# Substitutions in a minibinder for a Micromonospora DUF4259 domain-containing protein

The target is a DUF4259 domain-containing protein from Micromonospora.

Target sequence: MGAWDDGPFDNDSAADWCGDLHDADPPARPAMVRAALTTAALDTGYLDHDDAASAIAAAAIVASQMPGGEPITSPYAPDFLLAGESLDLDDDLPQLAVEALDRVLGHDSEWRSLWGEAGVSEFPQINKLRAVLSGPPELPGQIALL

Starting binder sequence: SIMDQFSPEEQRLYLEGRRLVARAEARGKLSSLEYRVLKTMLAGTKAEPYIFELVDAYRRRAQ

Co-folded model of the target and the binder:
């Protein structure tokens, strides 16, 4: 019955990761986004809730740069993103983010298990991110037809 | 015991809340996500004040 209503940046794990992203050299930031998504997407054990929280924040950043994605407005997101800067993200990151979000909501996820213990079974903000990330991939040099 | 005043569901939630706090203490940190989960899980139950007394006591010791 319950729905998750926190934002992707509304926790100390996401905020700490955003602080690390802010403090990193700007050319290293895309690799940090990829690393957060990879950690969640490729975890074969029990995914820690800290890693899951970082992956959700990273997925929100990728989605914000996609067609149909909303700008990041959370005061807990890195200042450079709030200022409208974008990251040079590889074309495969939307699919990696989908895989990461699926892992976060999956069976062996501490994040999912903790919310399940609290009676939360619906994740509309994550589903919205997933929908944006799953849209038709934008091919290099292709313009939107509709 | 204090659990005698709880319904069976409240007893289950109390034990789950204690387990979560104990795991956080062993880890050395109660994350904001864990705090939000406890708040959501226990909201409106008789167990809520008892679990949040444990949370407050942990935070005092962690200072």
């Amino acid at each position: 019955m319950g729905a998750w209503d926190d934002g992707p940046f509304d926790n100390d794990s996401a905020a700490d990761w955003c602080g690390d992203l802010h403090d990193a050299d700007p050319p290293a930031r895309p690799a940090m986004v990829r690393a957060a998504l990879t950690t969640a997407a490729l975890d074969t054990g029990y995914l820690d809730h800290d890693d899951a929280a970082s992956a959700i924040a990273a997925a929100a950043i990728v989605a914000s740069q996609m067609p149909g994605g909303e700008p990041i407005t959370s005061p807990y997101a890195p200042d450079f993103l709030l200022a409208g800067e974008s990251l040079d993200l590889d074309d495969d990151l939307p699919q990696l983010a989908v895989e990461a979000l699926d892992r976060v909501l999956g069976h062996d996820s501490e994040w999912r298990s903790l919310w399940g213990e609290a009676g939360v079974s619906e994740f509309p903000q994550i589903n919205k991110l997933r929908a944006v990330l799953s849209g038709p991939p934008e091919l290099p040099g292709q313009i939107a037809l509709l | 015991s204090i659990m005698d005043q709880f319904s069976p569901e409240e007893q289950r939630l109390y034990l789950e809340g204690r387990r979560l706090v104990a795991r956080a203490e062993a880890r050395g940190k109660l994350s904001s996500l864990e705090y939000r989960v406890l708040k959501t899980m226990l909201a409106g139950t008789k167990a809520e004040p008892y679990i949040f007394e444990l949370v407050d006591a942990y935070r005092r010791r962690a200072q």

Every structure and outcome described here comes from a model's prediction, not from an experiment.

## Design 1: L33K

Q: The binder's Leu33, in helix 2, rests against the target's His49, Trp111 and Trp115. Does L33K gain or lose predicted affinity compared with the starting design?

A: It loses a great deal, and the model cannot place the binder reliably. A charged lysine is probably costly to bury among aromatic rings. The starting design remains the incumbent, the best so far.

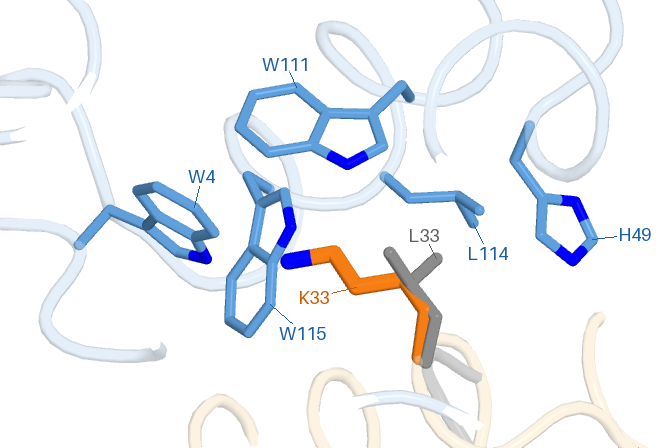
L33K laid onto the earlier pose near target His49, Trp111 and Trp115, with the old side chain gray, the new one orange and target residues blue. Dashes in these pictures mark polar contacts in a single prediction; the text counts only contacts that most of the models share.

## Design 2: K29I

Q: Lys29, in a binder loop, just grazes the target's Asp12. Does K29I reduce the binder's predicted hold?

A: Yes, sharply, and no dependable pose emerges. So faint a contact hardly explains this, though a positive charge may matter near this acidic surface. The incumbent stays.

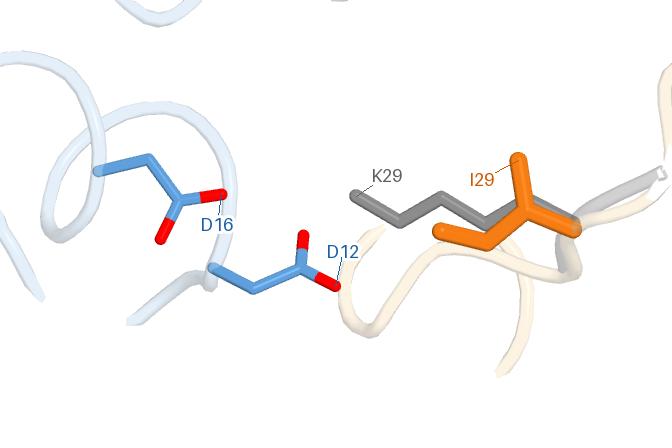
K29I with target Asp12 and Asp16.

## Design 3: R23Y, R27Q and M41S

Q: In binder helix 1, Arg23 has no steady partner and Arg27 forms a salt bridge with target Glu110. In helix 2, Met41 lies against target Glu117 and Ala118. Do R23Y, R27Q and M41S strengthen predicted binding?

A: No, predicted binding is far weaker and the placement uncertain. Losing the salt bridge or the methionine's bulk could each be responsible. None is kept.

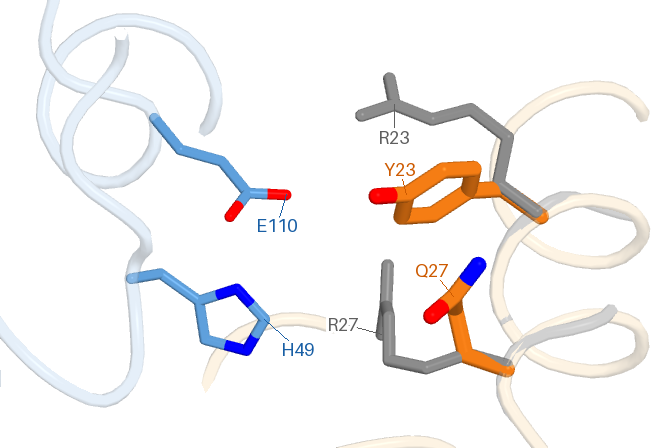
R23Y and R27Q laid onto the earlier pose, with target His49 and Glu110.

## Design 4: L20I

Q: Leu20, in binder helix 1, leans on the target's Leu114. Does L20I gain or lose predicted affinity?

A: It gains, and becomes the incumbent. Ile20 meets the same target leucine, so the contacts do not explain the gain. Its different branching may fit that nonpolar spot more closely.

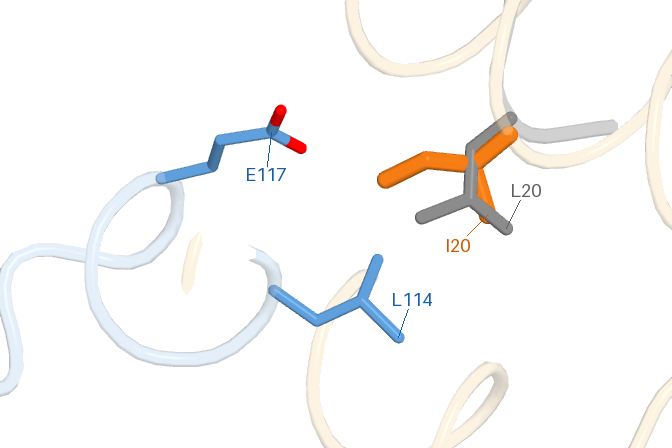
L20I with target Leu114 and Glu117.

## Design 5: R27S, L33T and R36Y

Q: The binder's Arg27 pairs with target Glu110, and Leu33 nestles among target His49, Trp111, Leu114 and Trp115. Arg36, in helix 2, bridges to target Asp5 and Asp6 and lies on Trp115. Do R27S, L33T and R36Y reduce the predicted hold?

A: Yes, greatly, leaving no trustworthy pose. Removing positive charges while making a sheltered side chain smaller and more polar is plausibly too much at once. The incumbent stays.

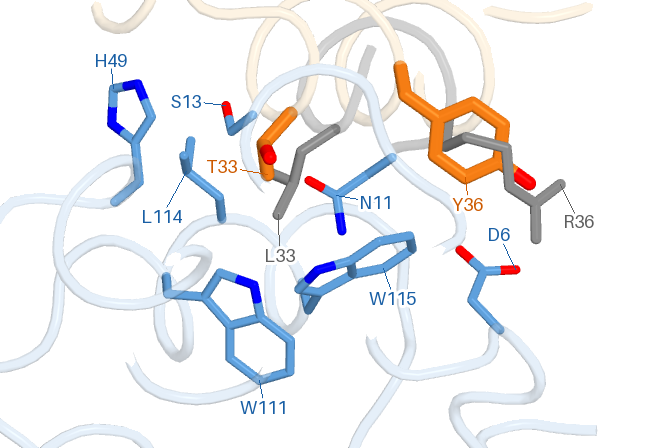
L33T and R36Y with target Asp6, His49, Trp111 and Trp115.

## Design 6: L33I

Q: The binder's Leu33 touches target His49, Trp111, Leu114 and Trp115. Does L33I strengthen predicted binding?

A: Yes, predicted binding strengthens, and L33I joins L20I in the incumbent. Ile33 sits against target Asn11 and His49, giving up steady contact with the tryptophans and Leu114. The contacts alone do not explain the gain, but isoleucine keeps the nonpolar character that lysine lacks and may seat the helix better.

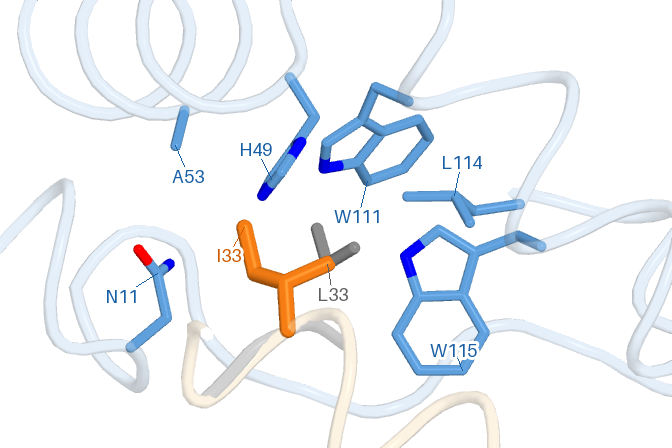
L33I with target Asn11, His49, Trp111 and Trp115.

## Design 7: S7T

Q: Ser7, in a binder loop, makes no lasting contact with the target. Does S7T gain or lose predicted affinity?

A: Neither; predicted affinity is about the same. Thr7 also stays clear of the target, so its extra methyl group probably has little to affect. It is not kept.

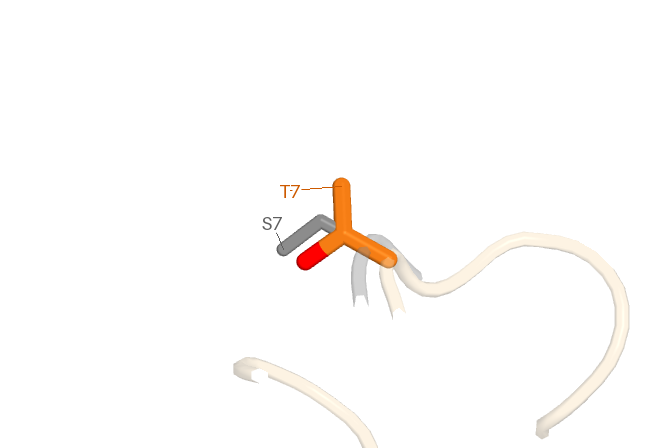
S7T, with no target residue close enough to draw.

## Design 8: R36M

Q: The binder's Arg36 now lies against target Asp6 and forms a salt bridge with it. Does R36M reduce the predicted hold?

A: No, the predicted hold is essentially unaffected. Met36 only brushes target Trp115, and binder Ser31 stops packing against target His49. The salt bridge appears dispensable, perhaps because water competes for such charges. The incumbent keeps Arg36.

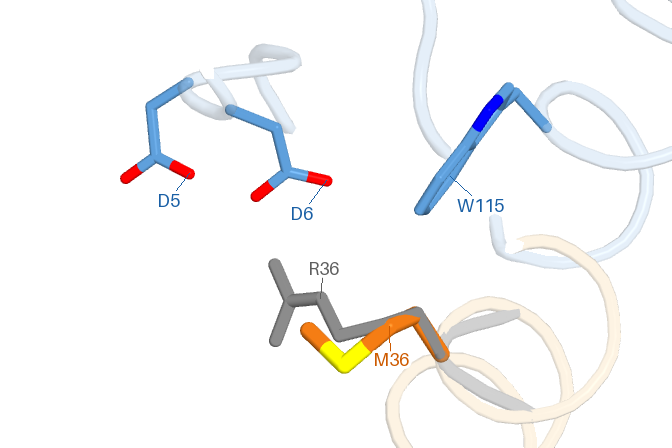
R36M with target Asp5, Asp6 and Trp115.

## Design 9: E16Q, I33L and E34R

Q: Glu16, in binder helix 1, touches the like-charged target Glu117, and Ile33 meets target Asn11 and His49. Glu34, in helix 2, rests on target His49 near Glu110. Do E16Q, I33L and E34R strengthen predicted binding?

A: No, predicted binding falls steeply, with no reliable pose. Relieving repulsion between acids looks helpful on paper, but this set also undoes L33I and puts a long cation beside target His49. Leu33 is tolerated in earlier designs, so it is unlikely to be the whole cause. The incumbent stays.

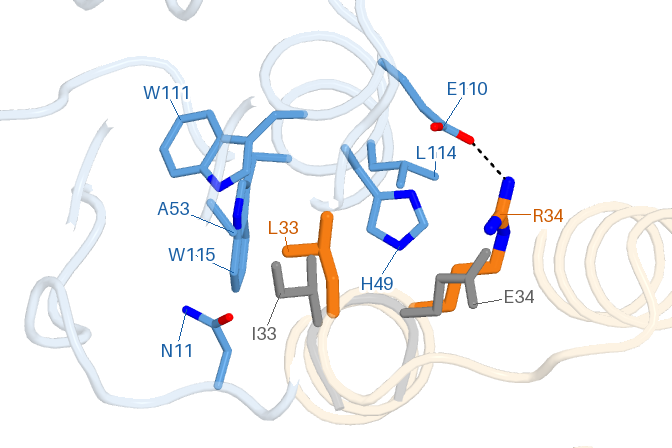
I33L and E34R with target Asn11, His49 and Glu110.

## Design 10: K29R, S31T and T40V

Q: In the binder's loop, Lys29 now pairs with target Asp16, and Ser31 packs against and hydrogen-bonds to target His49. Thr40, in helix 2, touches target Ala118. Do K29R, S31T and T40V gain or lose predicted affinity?

A: They gain, and all three enter the incumbent. Arg29 forms a salt bridge with target Asp50, while Thr31 and Val40 keep their predecessors' contacts. The new charge pairing, threonine's extra methyl or valine's nonpolar match to alanine could each contribute.

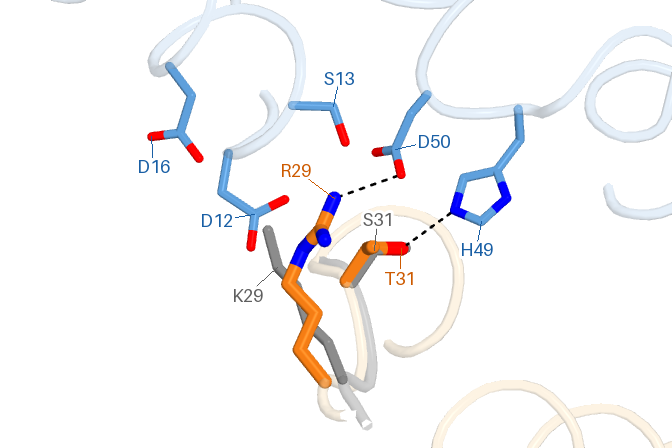
S31T and K29R with target Asp16, His49 and Asp50.

## Design 11: R12F

Q: Arg12, in binder helix 1, forms a salt bridge with target Glu117. Does R12F reduce the predicted hold?

A: Yes, the predicted hold is reduced. Phe12 finds no steady partner, although binder Arg36 gains packing against target Asp6. The lost salt bridge is the likely cause, so Arg12 stays.

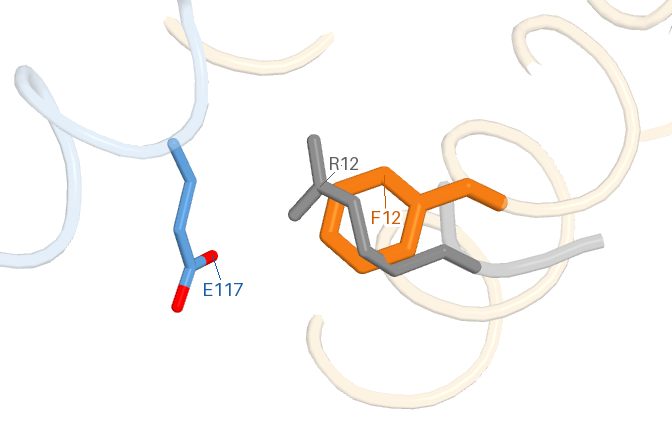
R12F with target Glu117.

## Design 12: R23F, E34R and V37I

Q: The binder's Arg23 grazes target Glu110, and Glu34 rests on target His49 near Glu110. Val37, in helix 2, sits against target Leu114 and Trp115. Do R23F, E34R and V37I strengthen predicted binding?

A: No, predicted binding is much weaker and the pose unresolved. Isoleucine may crowd the valine's site. E34R also appears in design 9, which makes it a suspect, but it is never tested alone. The incumbent stays.

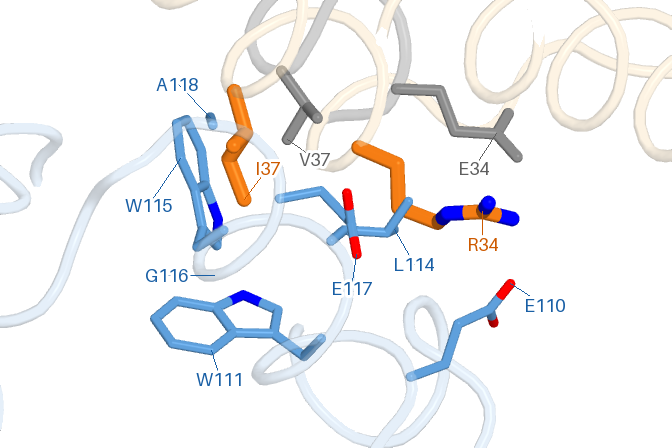
V37I and E34R laid onto the earlier pose, with target Glu110, Leu114 and Trp115.

## Design 13: E16L, R27K and R36V

Q: The binder's Glu16 touches target Glu117, Arg27 brushes target His49 and Glu110, and Arg36 bridges to target Asp5 and Asp6 while lying on Trp115. Do E16L, R27K and R36V gain or lose predicted affinity?

A: They lose, and are dropped. Leu16 still touches target Glu117, Lys27 pairs with target Asp48, and Val36 keeps only target Trp115. Binder Ile33 gains target Trp115, while target Ala118 trades binder Met41 for Val37, suggesting a shift of helix 2. Since methionine is tolerated at position 36, the lost arginine charge alone is a doubtful explanation.

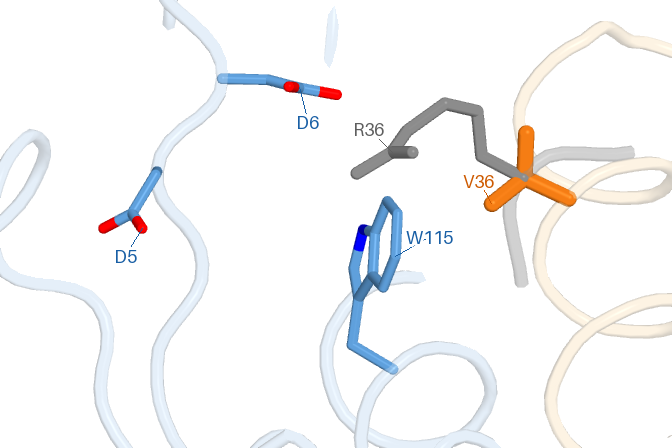
R36V with target Asp5, Asp6 and Trp115.

## Design 14: R23Q, R27N and R29H

Q: The binder's Arg23 grazes target Glu110, Arg27 brushes target His49 and Glu110, and Arg29 pairs with target Asp50. Do R23Q, R27N and R29H reduce the predicted hold?

A: Yes, the predicted hold loosens. Gln23 still grazes target Glu110 and binder Val40 gains target Trp115, but Asn27 and His29 have no steady partners. Stripping positive charge from a face that meets an acidic target is the probable cost. The incumbent stays.

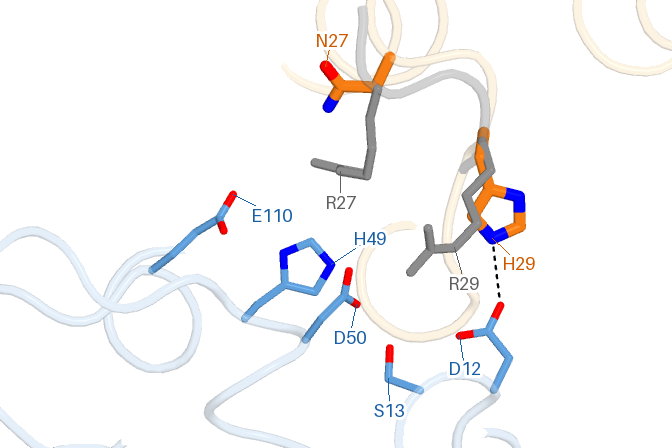
R29H and R27N with target His49, Asp50 and Glu110.

## Design 15: L13P, R23E and V37A

Q: In binder helix 1, Leu13 lightly touches target Glu117 and Arg23 grazes target Glu110. Binder Val37 sits on target Leu114 and Trp115. Do L13P, R23E and V37A strengthen predicted binding?

A: No, predicted binding is far weaker, with no settled pose. Proline may disrupt the helix, glutamate may repel target Glu110, and alanine may leave a gap. None is kept.

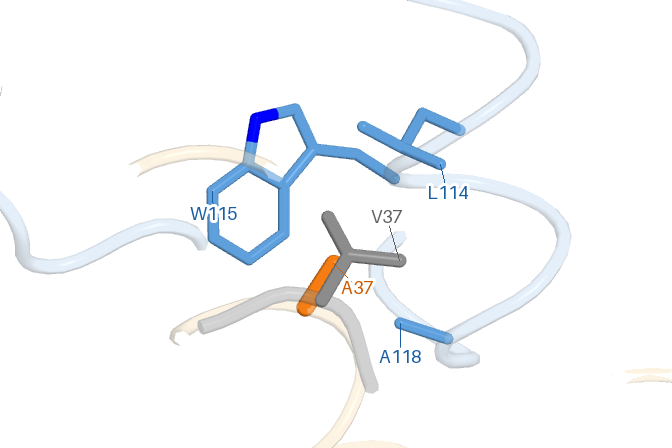
V37A with target Leu114, Trp115 and Ala118.

## Design 16: I20A, R23P and E34S

Q: The binder's Ile20 leans on target Leu114, Arg23 grazes target Glu110, and Glu34 rests on target His49 near Glu110. Do I20A, R23P and E34S gain or lose predicted affinity?

A: They lose heavily, and the binder cannot be placed with confidence. Shorter side chains probably sacrifice packing, and proline may break helix 1. The incumbent stays.

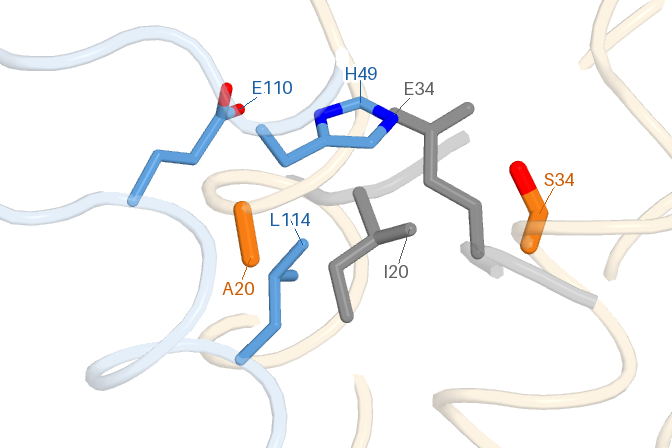
I20A and E34S laid onto the earlier pose, with target His49, Glu110 and Leu114.

## Design 17: I20Q

Q: The binder's Ile20 lies against target Leu114. Does I20Q reduce the predicted hold?

A: Yes, the predicted hold weakens. Gln20 hydrogen-bonds to target Glu117 instead, which apparently does not repay the lost nonpolar packing. Ile20 stays.

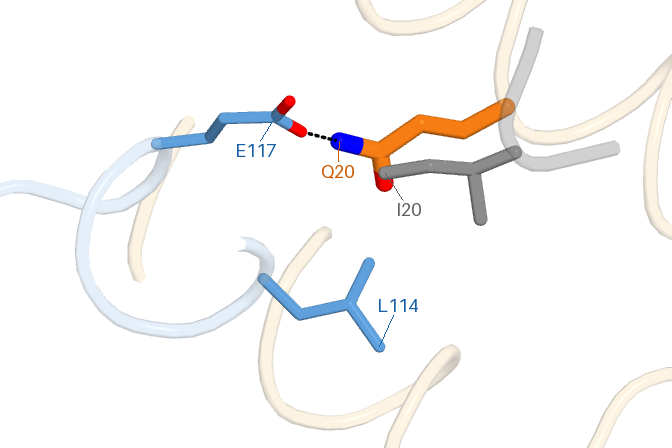
I20Q with target Leu114 and Glu117.

## The final design and the target's preferences

Design 10 is the best overall. It carries L20I, K29R, S31T, L33I and T40V, has a confidently modelled interface, and is predicted to bind far better than the start.

Final binder sequence: SIMDQFSPEEQRLYLEGRRIVARAEARGRLTSIEYRVLKVMLAGTKAEPYIFELVDAYRRRAQ

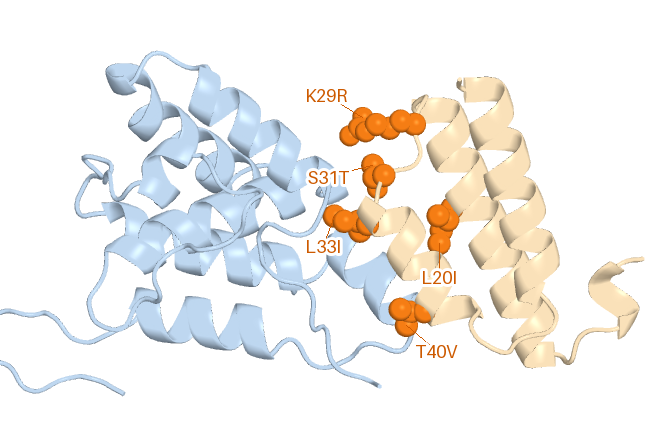
The final complex, with the target pale blue, the binder pale orange and the side chains that differ from the start as orange spheres.

The predictions favor a nonpolar core of binder side chains. Isoleucine does best among the residues tried at position 20, against target Leu114, and at position 33, against target Asn11 and His49. Binder Val37 covers target Leu114 and Trp115, Val40 meets target Ala118, and Met41 meets target Glu117 and Ala118, though none of these three is tested alone.

Around that core, the predictions favor positive charge at binder position 12, facing target Glu117, and at position 29, facing target Asp50. Binder Arg36 pairs with target Asp5 and Asp6, but methionine does about as well there. Small hydroxyl side chains supply hydrogen bonds: binder Thr31 to target His49, and Ser32, never varied, to target Asp12.

The predictions disfavor lysine at binder position 33, glutamine at 20, and nonpolar replacements at 12 or 29. Helix prolines, changes to Val37 and removal of binder Glu16 or Glu34 appear only in losing combinations, so they call for caution, even though those glutamates sit near target acids. Overall, the model prefers modest changes of shape that preserve each site's chemistry.